Engineer: A tryptophan sits on a strand of our target, a PTS EIIB type-3 domain-containing protein from Erysipelotrichales.

The target sequence is: MVDEFYLDVNLELFVQWLFGNKNKYDHNILCTLKSNEPYGKTITFNYYNISGSIVIWANGIIEEQIFDDEENLLFYLHYKLVSLAQGQKLFYDFYDSLTKHTKCPPLKIILCCSGGLSSSFFANKLAELISLKHLNYEIIPLGFYQLNSSYLDYDAIYLAPQISYLEPQAMNIVKNTVPVHCVTPSVYATYNYRGLLDMITNENISKTKENGTI

The starting minibinder is: REVEIKIVNDPDDGDDDDTLTFTVNVDDDEIVFRYDRNNDSVQVIGGNSKKSKKFLKEVEKLLDSYEKRAKKHGLPPKHLKHLRKILKRLLKKN

Predicted structure:
């Protein structure tokens, strides 16, 4: 018979570790105790459109599961907890799967230049870098005359330095609802795609959108 | 008896989002099988074929026990229902 005293201690340590580690999770993960019964506990890890949960049964069975927004199973793990280290290692499999399968809304950025051709070239090179870095960004190239009020749901507009004087007009077109930024002249002139991407990331790090309207 | 059941929808296996890979371990015994949701088909891709049938029956019994316990406490995992249906098909494989 497995020593039930060590089982109870390991189960409690695992639960305490899951919540004590909460500040180290991606800040868009909503980690909550959904149910706390004598037979088991259920902790949910909701990440945009992805529903994760861990059920910790009193008999020592741990179940980890992840579903997408169509209720398709993305990840399932069933095991008996025998040590805290085991539980921690197997939690990171769940955590990696949770963050890998998210269909969170992309960060939506307009890169606006004087002409569509130059913005398209720059956007294509950024898209290559975005794909290599596995970033969830959507960068749409526009010539300035293509900018209109249909882009009100975008996160930011970046103007090439050559048209930075058009910033007030860009703000008016998007009804002051979309931030307008100007690309640093040296970043643009030297084709510093990484520098531009870092600028976009830093200026929009707190503007992560949740899936749909909250 | 140490039981581990892992189910993964791996998007890195090409463009097919409807394929699940199941890994089931009981002590040192393992079976790996793939379920294609689109054509409702199951293929064993790992493990020992003779031990796989006996092993699958043993896994089915364990899952029945867990499903009964979950129902008793109002927490029926729908993925275990699905896995059990798949296991029954594997056991009935011609």
């Amino acid at each position: 018979m497995v020593d039930e005293f060590y089982l109870d201690v390991n189960l409690e340590l695992f639960v305490q570790w899951l919540f004590g580690n909460k500040n180290k999770y991606d800040h868009n993960i909503l980690c909550t105790l959904k149910s706390n019964e004598p037979y088991g506990k259920t902790i949910t890890f909701n990440y945009y459109n992805i529903s994760g949960s861990i059920v910790i049964w009193a008999n020592g069975i741990i179940e980890e599961q992840i579903f997408d927004d169509e209720e398709n199973l993305l990840f399932y793990l069933h095991y008996k907890l025998v040590s805290l280290a085991q539980g921690q290692k197997l939690f990171y499999d769940f955590y990696d799967s949770l963050t890998k399968h998210t269909k969170c809304p992309p960060l939506k950025i307009i890169l606006c230049c004087s002409g569509g051709l130059s913005s398209s070239f720059f956007a294509n090179k950024l898209a290559e870098l975005i794909s290599l870095k596995h970033l969830n960004y959507e960068i749409i190239p526009l010539g300035f005359y293509q900018l209109n009020s249909s882009y009100l749901d975008y996160d930011a507009i970046y103007l090439a330095p050559q048209i930075s004087y058009l910033e007030p007009q860009a703000m008016n077109i998007v009804k002051n609802t979309v931030p307008v930024h100007c690309v640093t002249p040296s970043v643009y002139a030297t084709y510093n795609y990484r520098g531009l991407l870092d600028m976009i990331t830093n200026e929009n790090i707190s503007k992560t959108k949740e899936n749909g309207t909250i | 008896r140490e039981v581990e059941i892992k189910i993964v929808n791996d998007p890195d296996d090409g463009d097919d989002d409807d394929t699940l890979t199941f890994t089931v371990n009981v002590d040192d015994d393992e079976i790996v099988f793939r379920y294609d949701r689109n054509n409702d088909s199951v293929q064993v891709i790992g493990g020992n074929s003779k031990k796989s049938k006996k092993f699958l029956k043993e896994v089915e019994k364990l899952l029945d026990s867990y499903e009964k316990r979950a129902k008793k406490h109002g927490l029926p995992p729908k993925h275990l229902k699905h896995l059990r249906k798949i296991l029954k098909r594997l056991l009935k494989k011609n």

How should I read the comparisons?

Analyst: Structures and outcomes alike are computed by a model, not measured. Each candidate is compared with the reference, the best design so far. Initially that is the starting minibinder, which has no reliably predicted placement on the target.

Engineer: Would Val8→Ile, in the binder's first strand, help or hurt the interaction?

Analyst: Hurt, in the prediction. Isoleucine adds a little hydrophobic bulk, but neither version docks convincingly, so contacts cannot explain the drop.

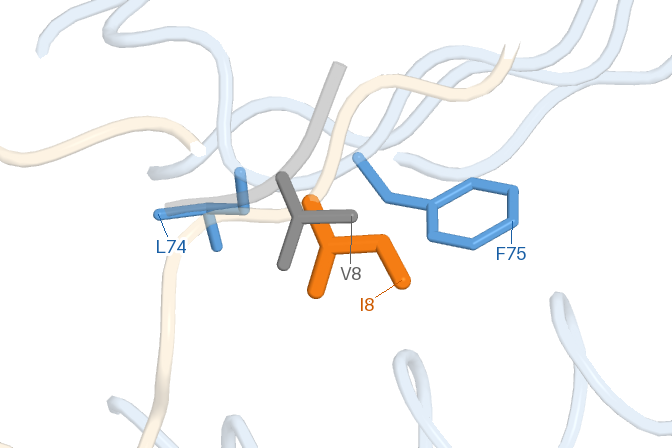
Val8→Ile near target Leu74 and Phe75, with the old side chain gray, the new one orange and target residues blue. Each close-up shows one of several predicted models, with close polar atoms joined by dashes; only those that persist from model to model count as bonds in the text.

Engineer: Is it true that Asn9→Thr, next along, would leave binding unaffected?

Analyst: Yes, predicted binding is essentially unaffected. Threonine generally suits strands better than asparagine, but the placement remains uncertain.

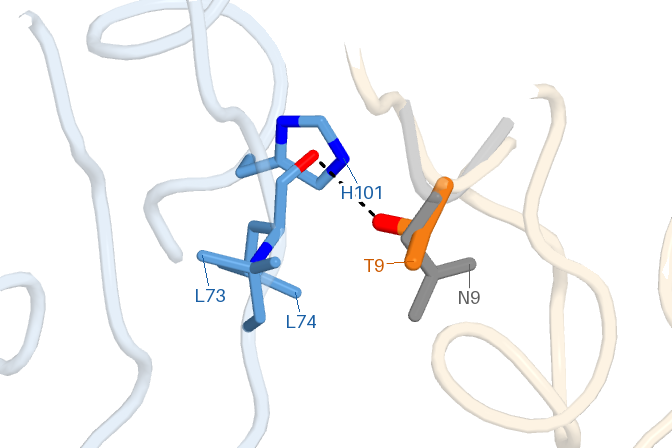
Asn9→Thr near target Leu73, Leu74 and His101.

Engineer: How should Val3→Phe + Ile5→Met + Pro11→Glu rank?

Analyst: Below the reference, as modelled. Two strand residues lose their beta branching and a loop trades rigid proline for a charge. Without a dependable pose, the cause is unclear.

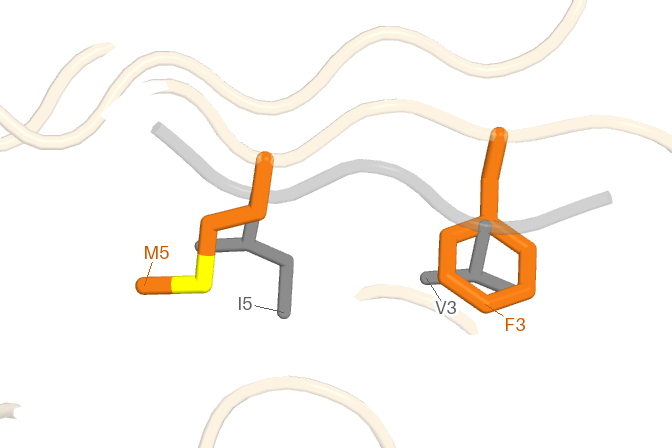
Ile5→Met and Val3→Phe, with the old binder overlaid on the new pose and no target residue close enough to draw.

Engineer: Is Ile5→Ala predicted to strengthen or weaken binding?

Analyst: Predicted to weaken it. Alanine offers less hydrophobic surface and favors strands less, which might matter, though there are no trustworthy contacts to check.

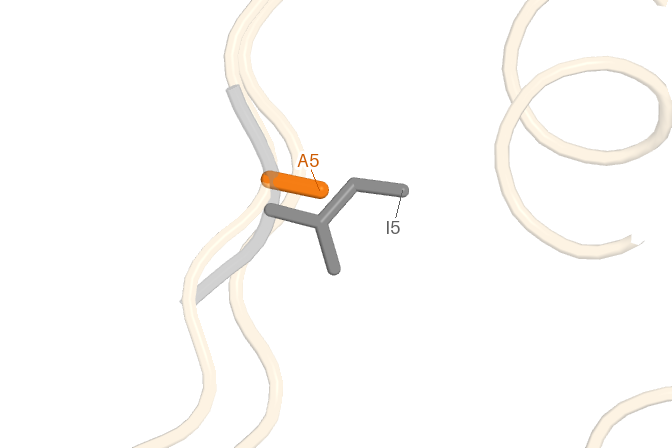
Ile5→Ala, with the old binder overlaid on the new pose and no target residue close enough to draw.

Engineer: Tell me plainly whether Leu80→Arg, in the binder's second helix, helps or harms.

Analyst: Neither, really, according to the model. A hydrophobic side chain becomes positively charged, and the binder still finds no definite site.

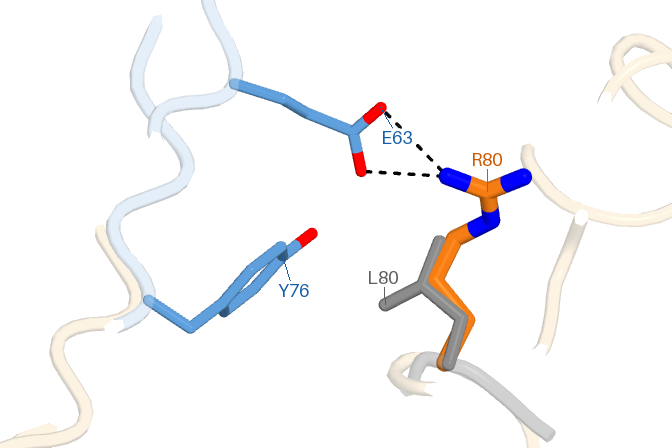
Leu80→Arg near target Glu63 and Tyr76.

Engineer: Assuming Val8→Tyr + Asn9→Trp + Ala70→Leu were built, would it beat the reference?

Analyst: Probably not; it is predicted to fall short. Two aromatics on the first strand and a leucine in the first helix add bulk without producing a credible interface.

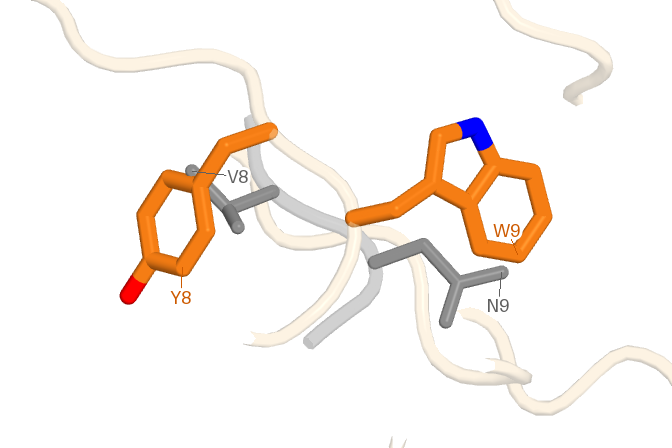
Asn9→Trp and Val8→Tyr, with the old binder overlaid on the new pose and no target residue close enough to draw.

Engineer: Would Glu4→His + Ile5→Asn + Tyr66→Gly help or hurt?

Analyst: Hurt, the model suggests. Asparagine replaces a hydrophobic strand residue, and glycine could loosen the first helix. The docking stays unresolved, and the mutations' effects cannot be separated.

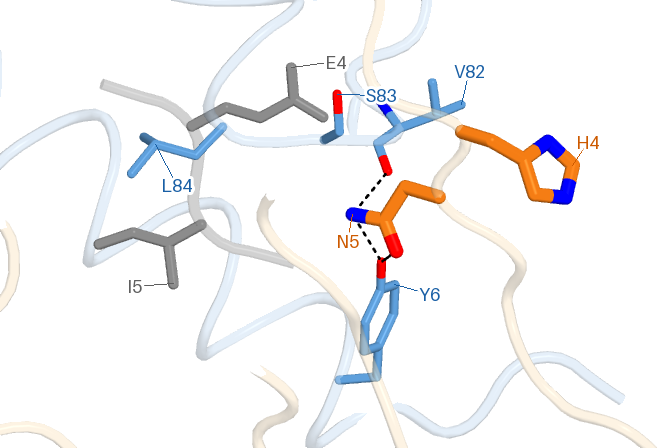
Glu4→His and Ile5→Asn near target Tyr6, Val82, Ser83 and Leu84, with the old binder overlaid on the new pose.

Engineer: Is it true that Tyr66→Gln alone would leave binding unaffected?

Analyst: No, predicted binding rises sharply, and a confident pose appears. From the first helix, binder Gln66 hydrogen-bonds to target Glu63 and rests against His78. Glutamine plausibly fits this polar spot better than a bulky ring, while keeping an amide and a helix preference that glycine lacks. In this pose the binder's first strand also pairs with the target's, backbone to backbone. This becomes the reference.

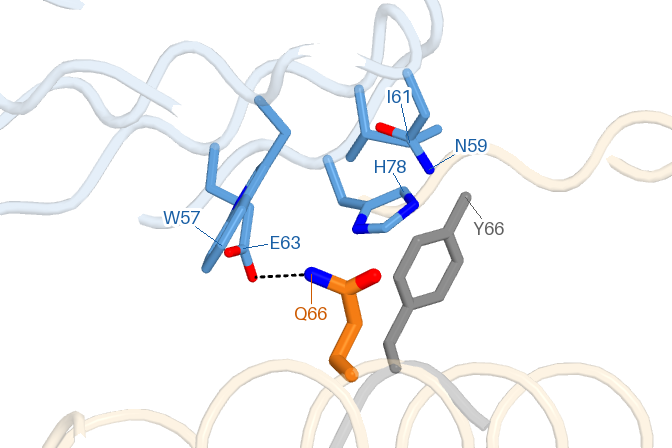
Tyr66→Gln among target Trp57, Asn59, Ile61, Glu63 and His78.

Engineer: How should Ile7→Val rank against it?

Analyst: Level with the reference, in the prediction. Both side chains touch target Tyr76, and both residues keep the backbone hydrogen bond to it, so the extra carbon seems dispensable. A few contacts shift elsewhere, and the mutation is not kept.

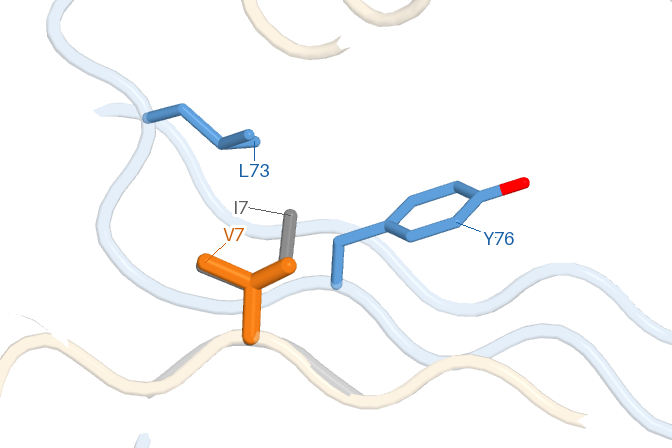
Ile7→Val near target Leu73 and Tyr76.

Engineer: Is Glu4→Ile + Ile7→Val + Asn9→Lys predicted to strengthen or weaken binding?

Analyst: Predicted to strengthen it, so all three carry forward. Binder Ile4 lies against target Tyr79, as the glutamate did, and may suit that ring better. Val7 keeps its hold on Tyr76. Lys9 retains the backbone bonds to target Leu74 and His101 but stops packing against His101, and binder Asp12 loses its salt bridge to target Lys100. Val7 was neutral alone, which points toward the other mutations without isolating either.

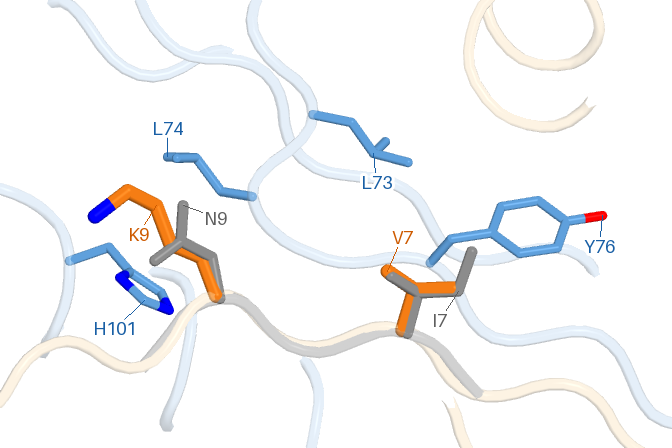
Asn9→Lys and Ile7→Val beside target Leu73, Leu74, Tyr76 and His101.

Engineer: Tell me plainly whether Arg69→Tyr, in the first helix, helps or harms.

Analyst: It harms predicted binding. Arginine lies against the target's tryptophan, Trp57; tyrosine does too, and also reaches Asn59. But binder Gln66 switches its hydrogen bond from target Glu63 to Asn59, and binder Leu83 leaves target Leu73. The ring may cost more by displacing contacts than it adds.

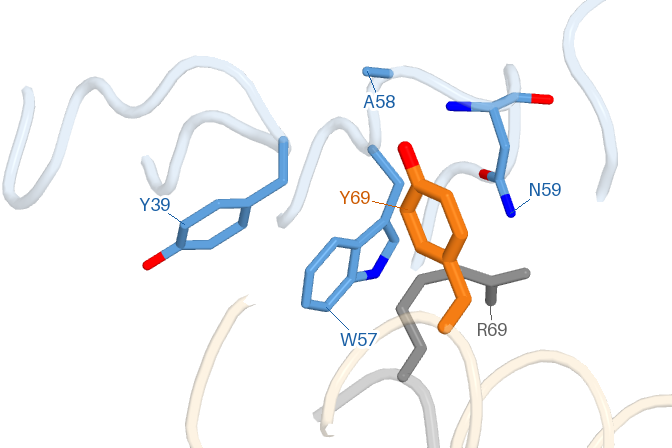
Arg69→Tyr beside target Tyr39, Trp57, Ala58 and Asn59.

Engineer: Assuming Val8→Thr + Leu20→Glu + His73→Lys were built, would it beat the reference?

Analyst: Probably not; the prediction puts it far behind. Binder Thr8 still meets target Phe75, Glu20 on the second strand only grazes target Leu73, as leucine did, and Lys73 in the first helix still touches target Tyr39. Elsewhere, despite some new contacts, binder Ile5 loses target Tyr76, and binder His79 loses Glu63 and Phe67. A charge at position 20 might disturb the binder's own packing, but no mutation can be singled out.

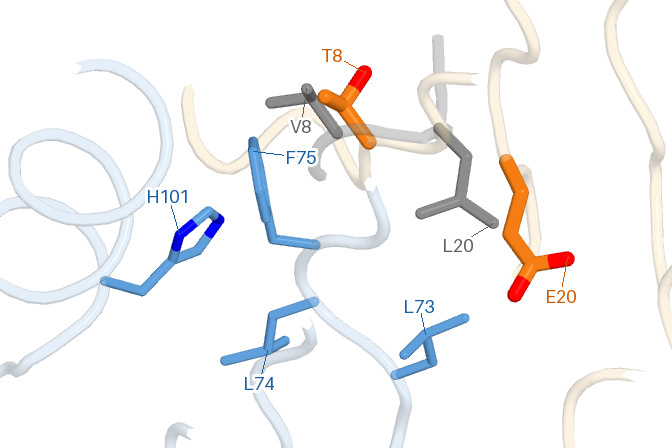
Val8→Thr and Leu20→Glu near target Leu73, Leu74, Phe75 and His101.

Engineer: Would Val8→Glu help or hurt?

Analyst: Neither, really, as computed. Glutamate keeps valine's contact with target Phe75 and adds a hydrogen bond to Ser97 and a salt bridge to Lys100, while binder Val7 loses its packing against Tyr76. The new bonds may only repay that loss and the cost of stripping water from a charge. Val8 stays.

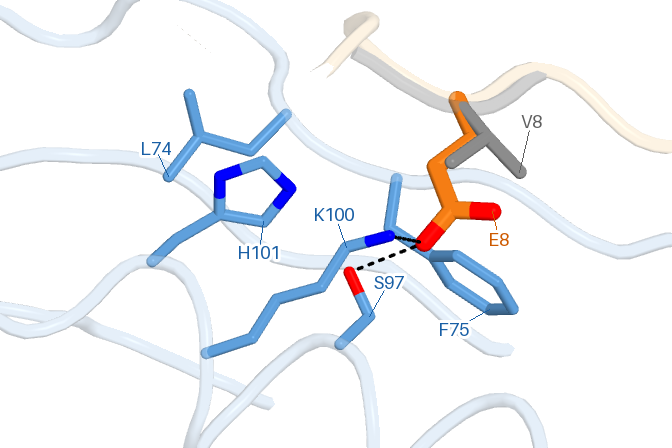
Val8→Glu among target Leu74, Phe75, Ser97, Lys100 and His101.

Engineer: Is it true that Leu75→Arg, in the loop between the binder's helices, would leave binding unaffected?

Analyst: Yes, essentially unaffected in the model. Leucine leans on target Trp57. Arginine's long side chain preserves that, reaches Tyr39 and hydrogen-bonds to Ser35 and Thr42. Such bonds may be worth little more than bonds to water, and the reference keeps Leu75.

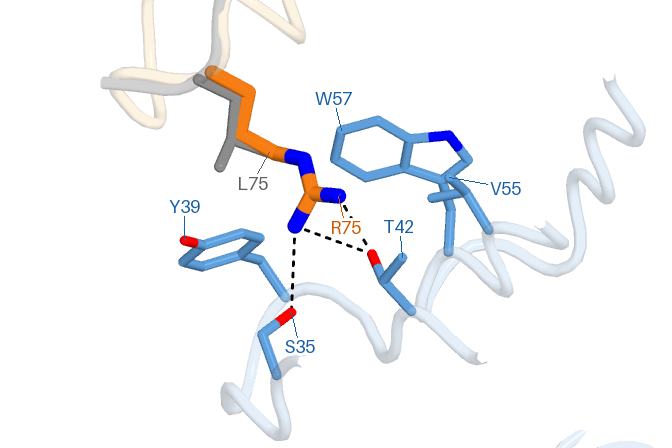
Leu75→Arg among target Ser35, Tyr39, Thr42, Val55 and Trp57.

Engineer: How should His82→Arg, in the second helix, rank?

Analyst: Above the reference, by prediction, and it is adopted. Histidine hydrogen-bonds to the backbone of target Glu71, whereas arginine has no lasting target contact, so the local picture doesn't explain the gain. Elsewhere, binder Ile5 gains packing against target His78, His73 against Trp57, and Leu80 against Tyr76. Binder Lys9 loses its bond to target His101, and binder His79 loses its bond to Glu63 and its packing against Gln65. The binder may be settling more snugly onto the aromatic residues.

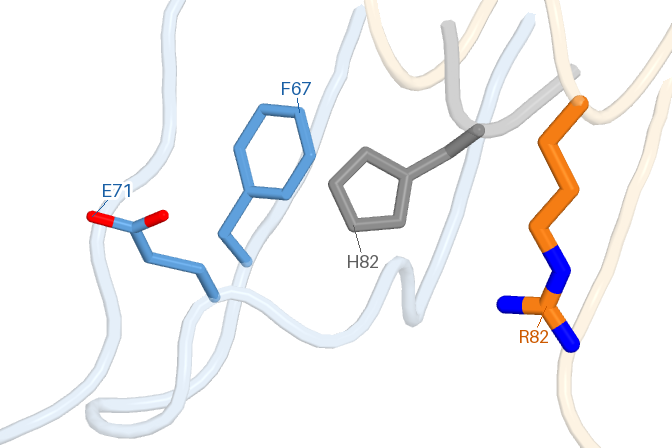
His82→Arg near target Phe67 and Glu71.

Engineer: On this background, is Arg69→Tyr predicted to strengthen or weaken binding?

Analyst: Predicted to weaken it again. Tyrosine keeps target Trp57 and adds Asn59, while binder Gln66 once more abandons Glu63, moving toward Trp57, Asn59 and Ile61. Binder His73 also comes off Trp57. The repetition supports the inference that the bond from Gln66 to Glu63 matters, so Arg69 stays.

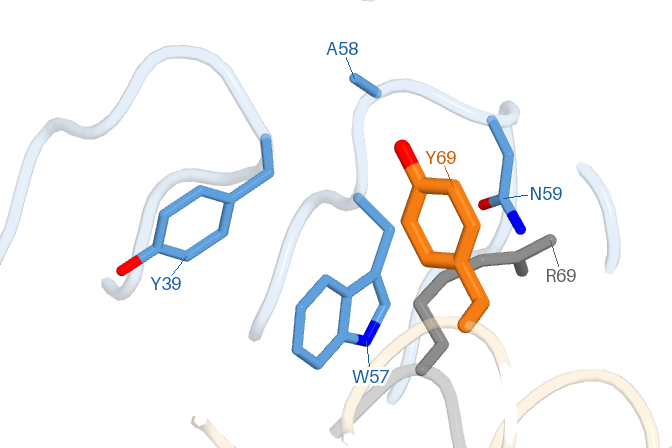
Arg69→Tyr beside target Tyr39, Trp57, Ala58 and Asn59, with the old binder overlaid on the new pose.

Engineer: Which design comes out best overall?

Analyst: The one carrying Glu4→Ile + Ile7→Val + Asn9→Lys + Tyr66→Gln + His82→Arg. Its modelled interface is confident, and its predicted binding is far better than the start's.

Its sequence is: REVIIKVVKDPDDGDDDDTLTFTVNVDDDEIVFRYDRNNDSVQVIGGNSKKSKKFLKEVEKLLDSQEKRAKKHGLPPKHLKRLRKILKRLLKKN

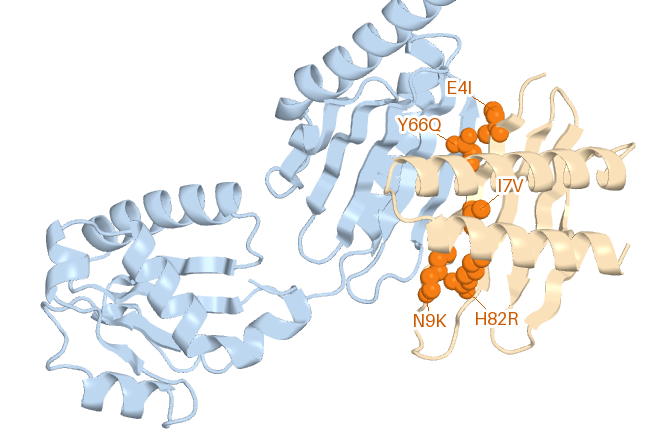
The whole final complex, with the target pale blue, the binder pale orange and side chains that differ from the start as orange spheres.

Engineer: What does this target want from a binder?

Analyst: The predictions favor a paired strand with helices covering the neighboring aromatic surface. Binder positions 5, 7 and 9 make backbone hydrogen bonds to target His78, Tyr76 and Leu74. Along that strand, beta-branched hydrophobic residues serve well: Ile4 against Tyr79, Ile5 against His78, Val7 against Tyr76 and Val8 against Phe75, although glutamate is tolerated at 8. Binder Lys6 forms a salt bridge with target Asp93.

The clearest preference is glutamine at binder position 66, bonding to target Glu63. Binder Arg69, His73 and Leu75 surround target Trp57, while His79, Leu80 and Leu83 cover Tyr76. Arginine is favored over histidine at 82, apparently indirectly.

The predictions argue against tyrosine at 66 or 69, and against combining Thr8, Glu20 and Lys73. They also caution against chasing extra polar bonds: those offered by Glu8 and Arg75 bring no predicted gain.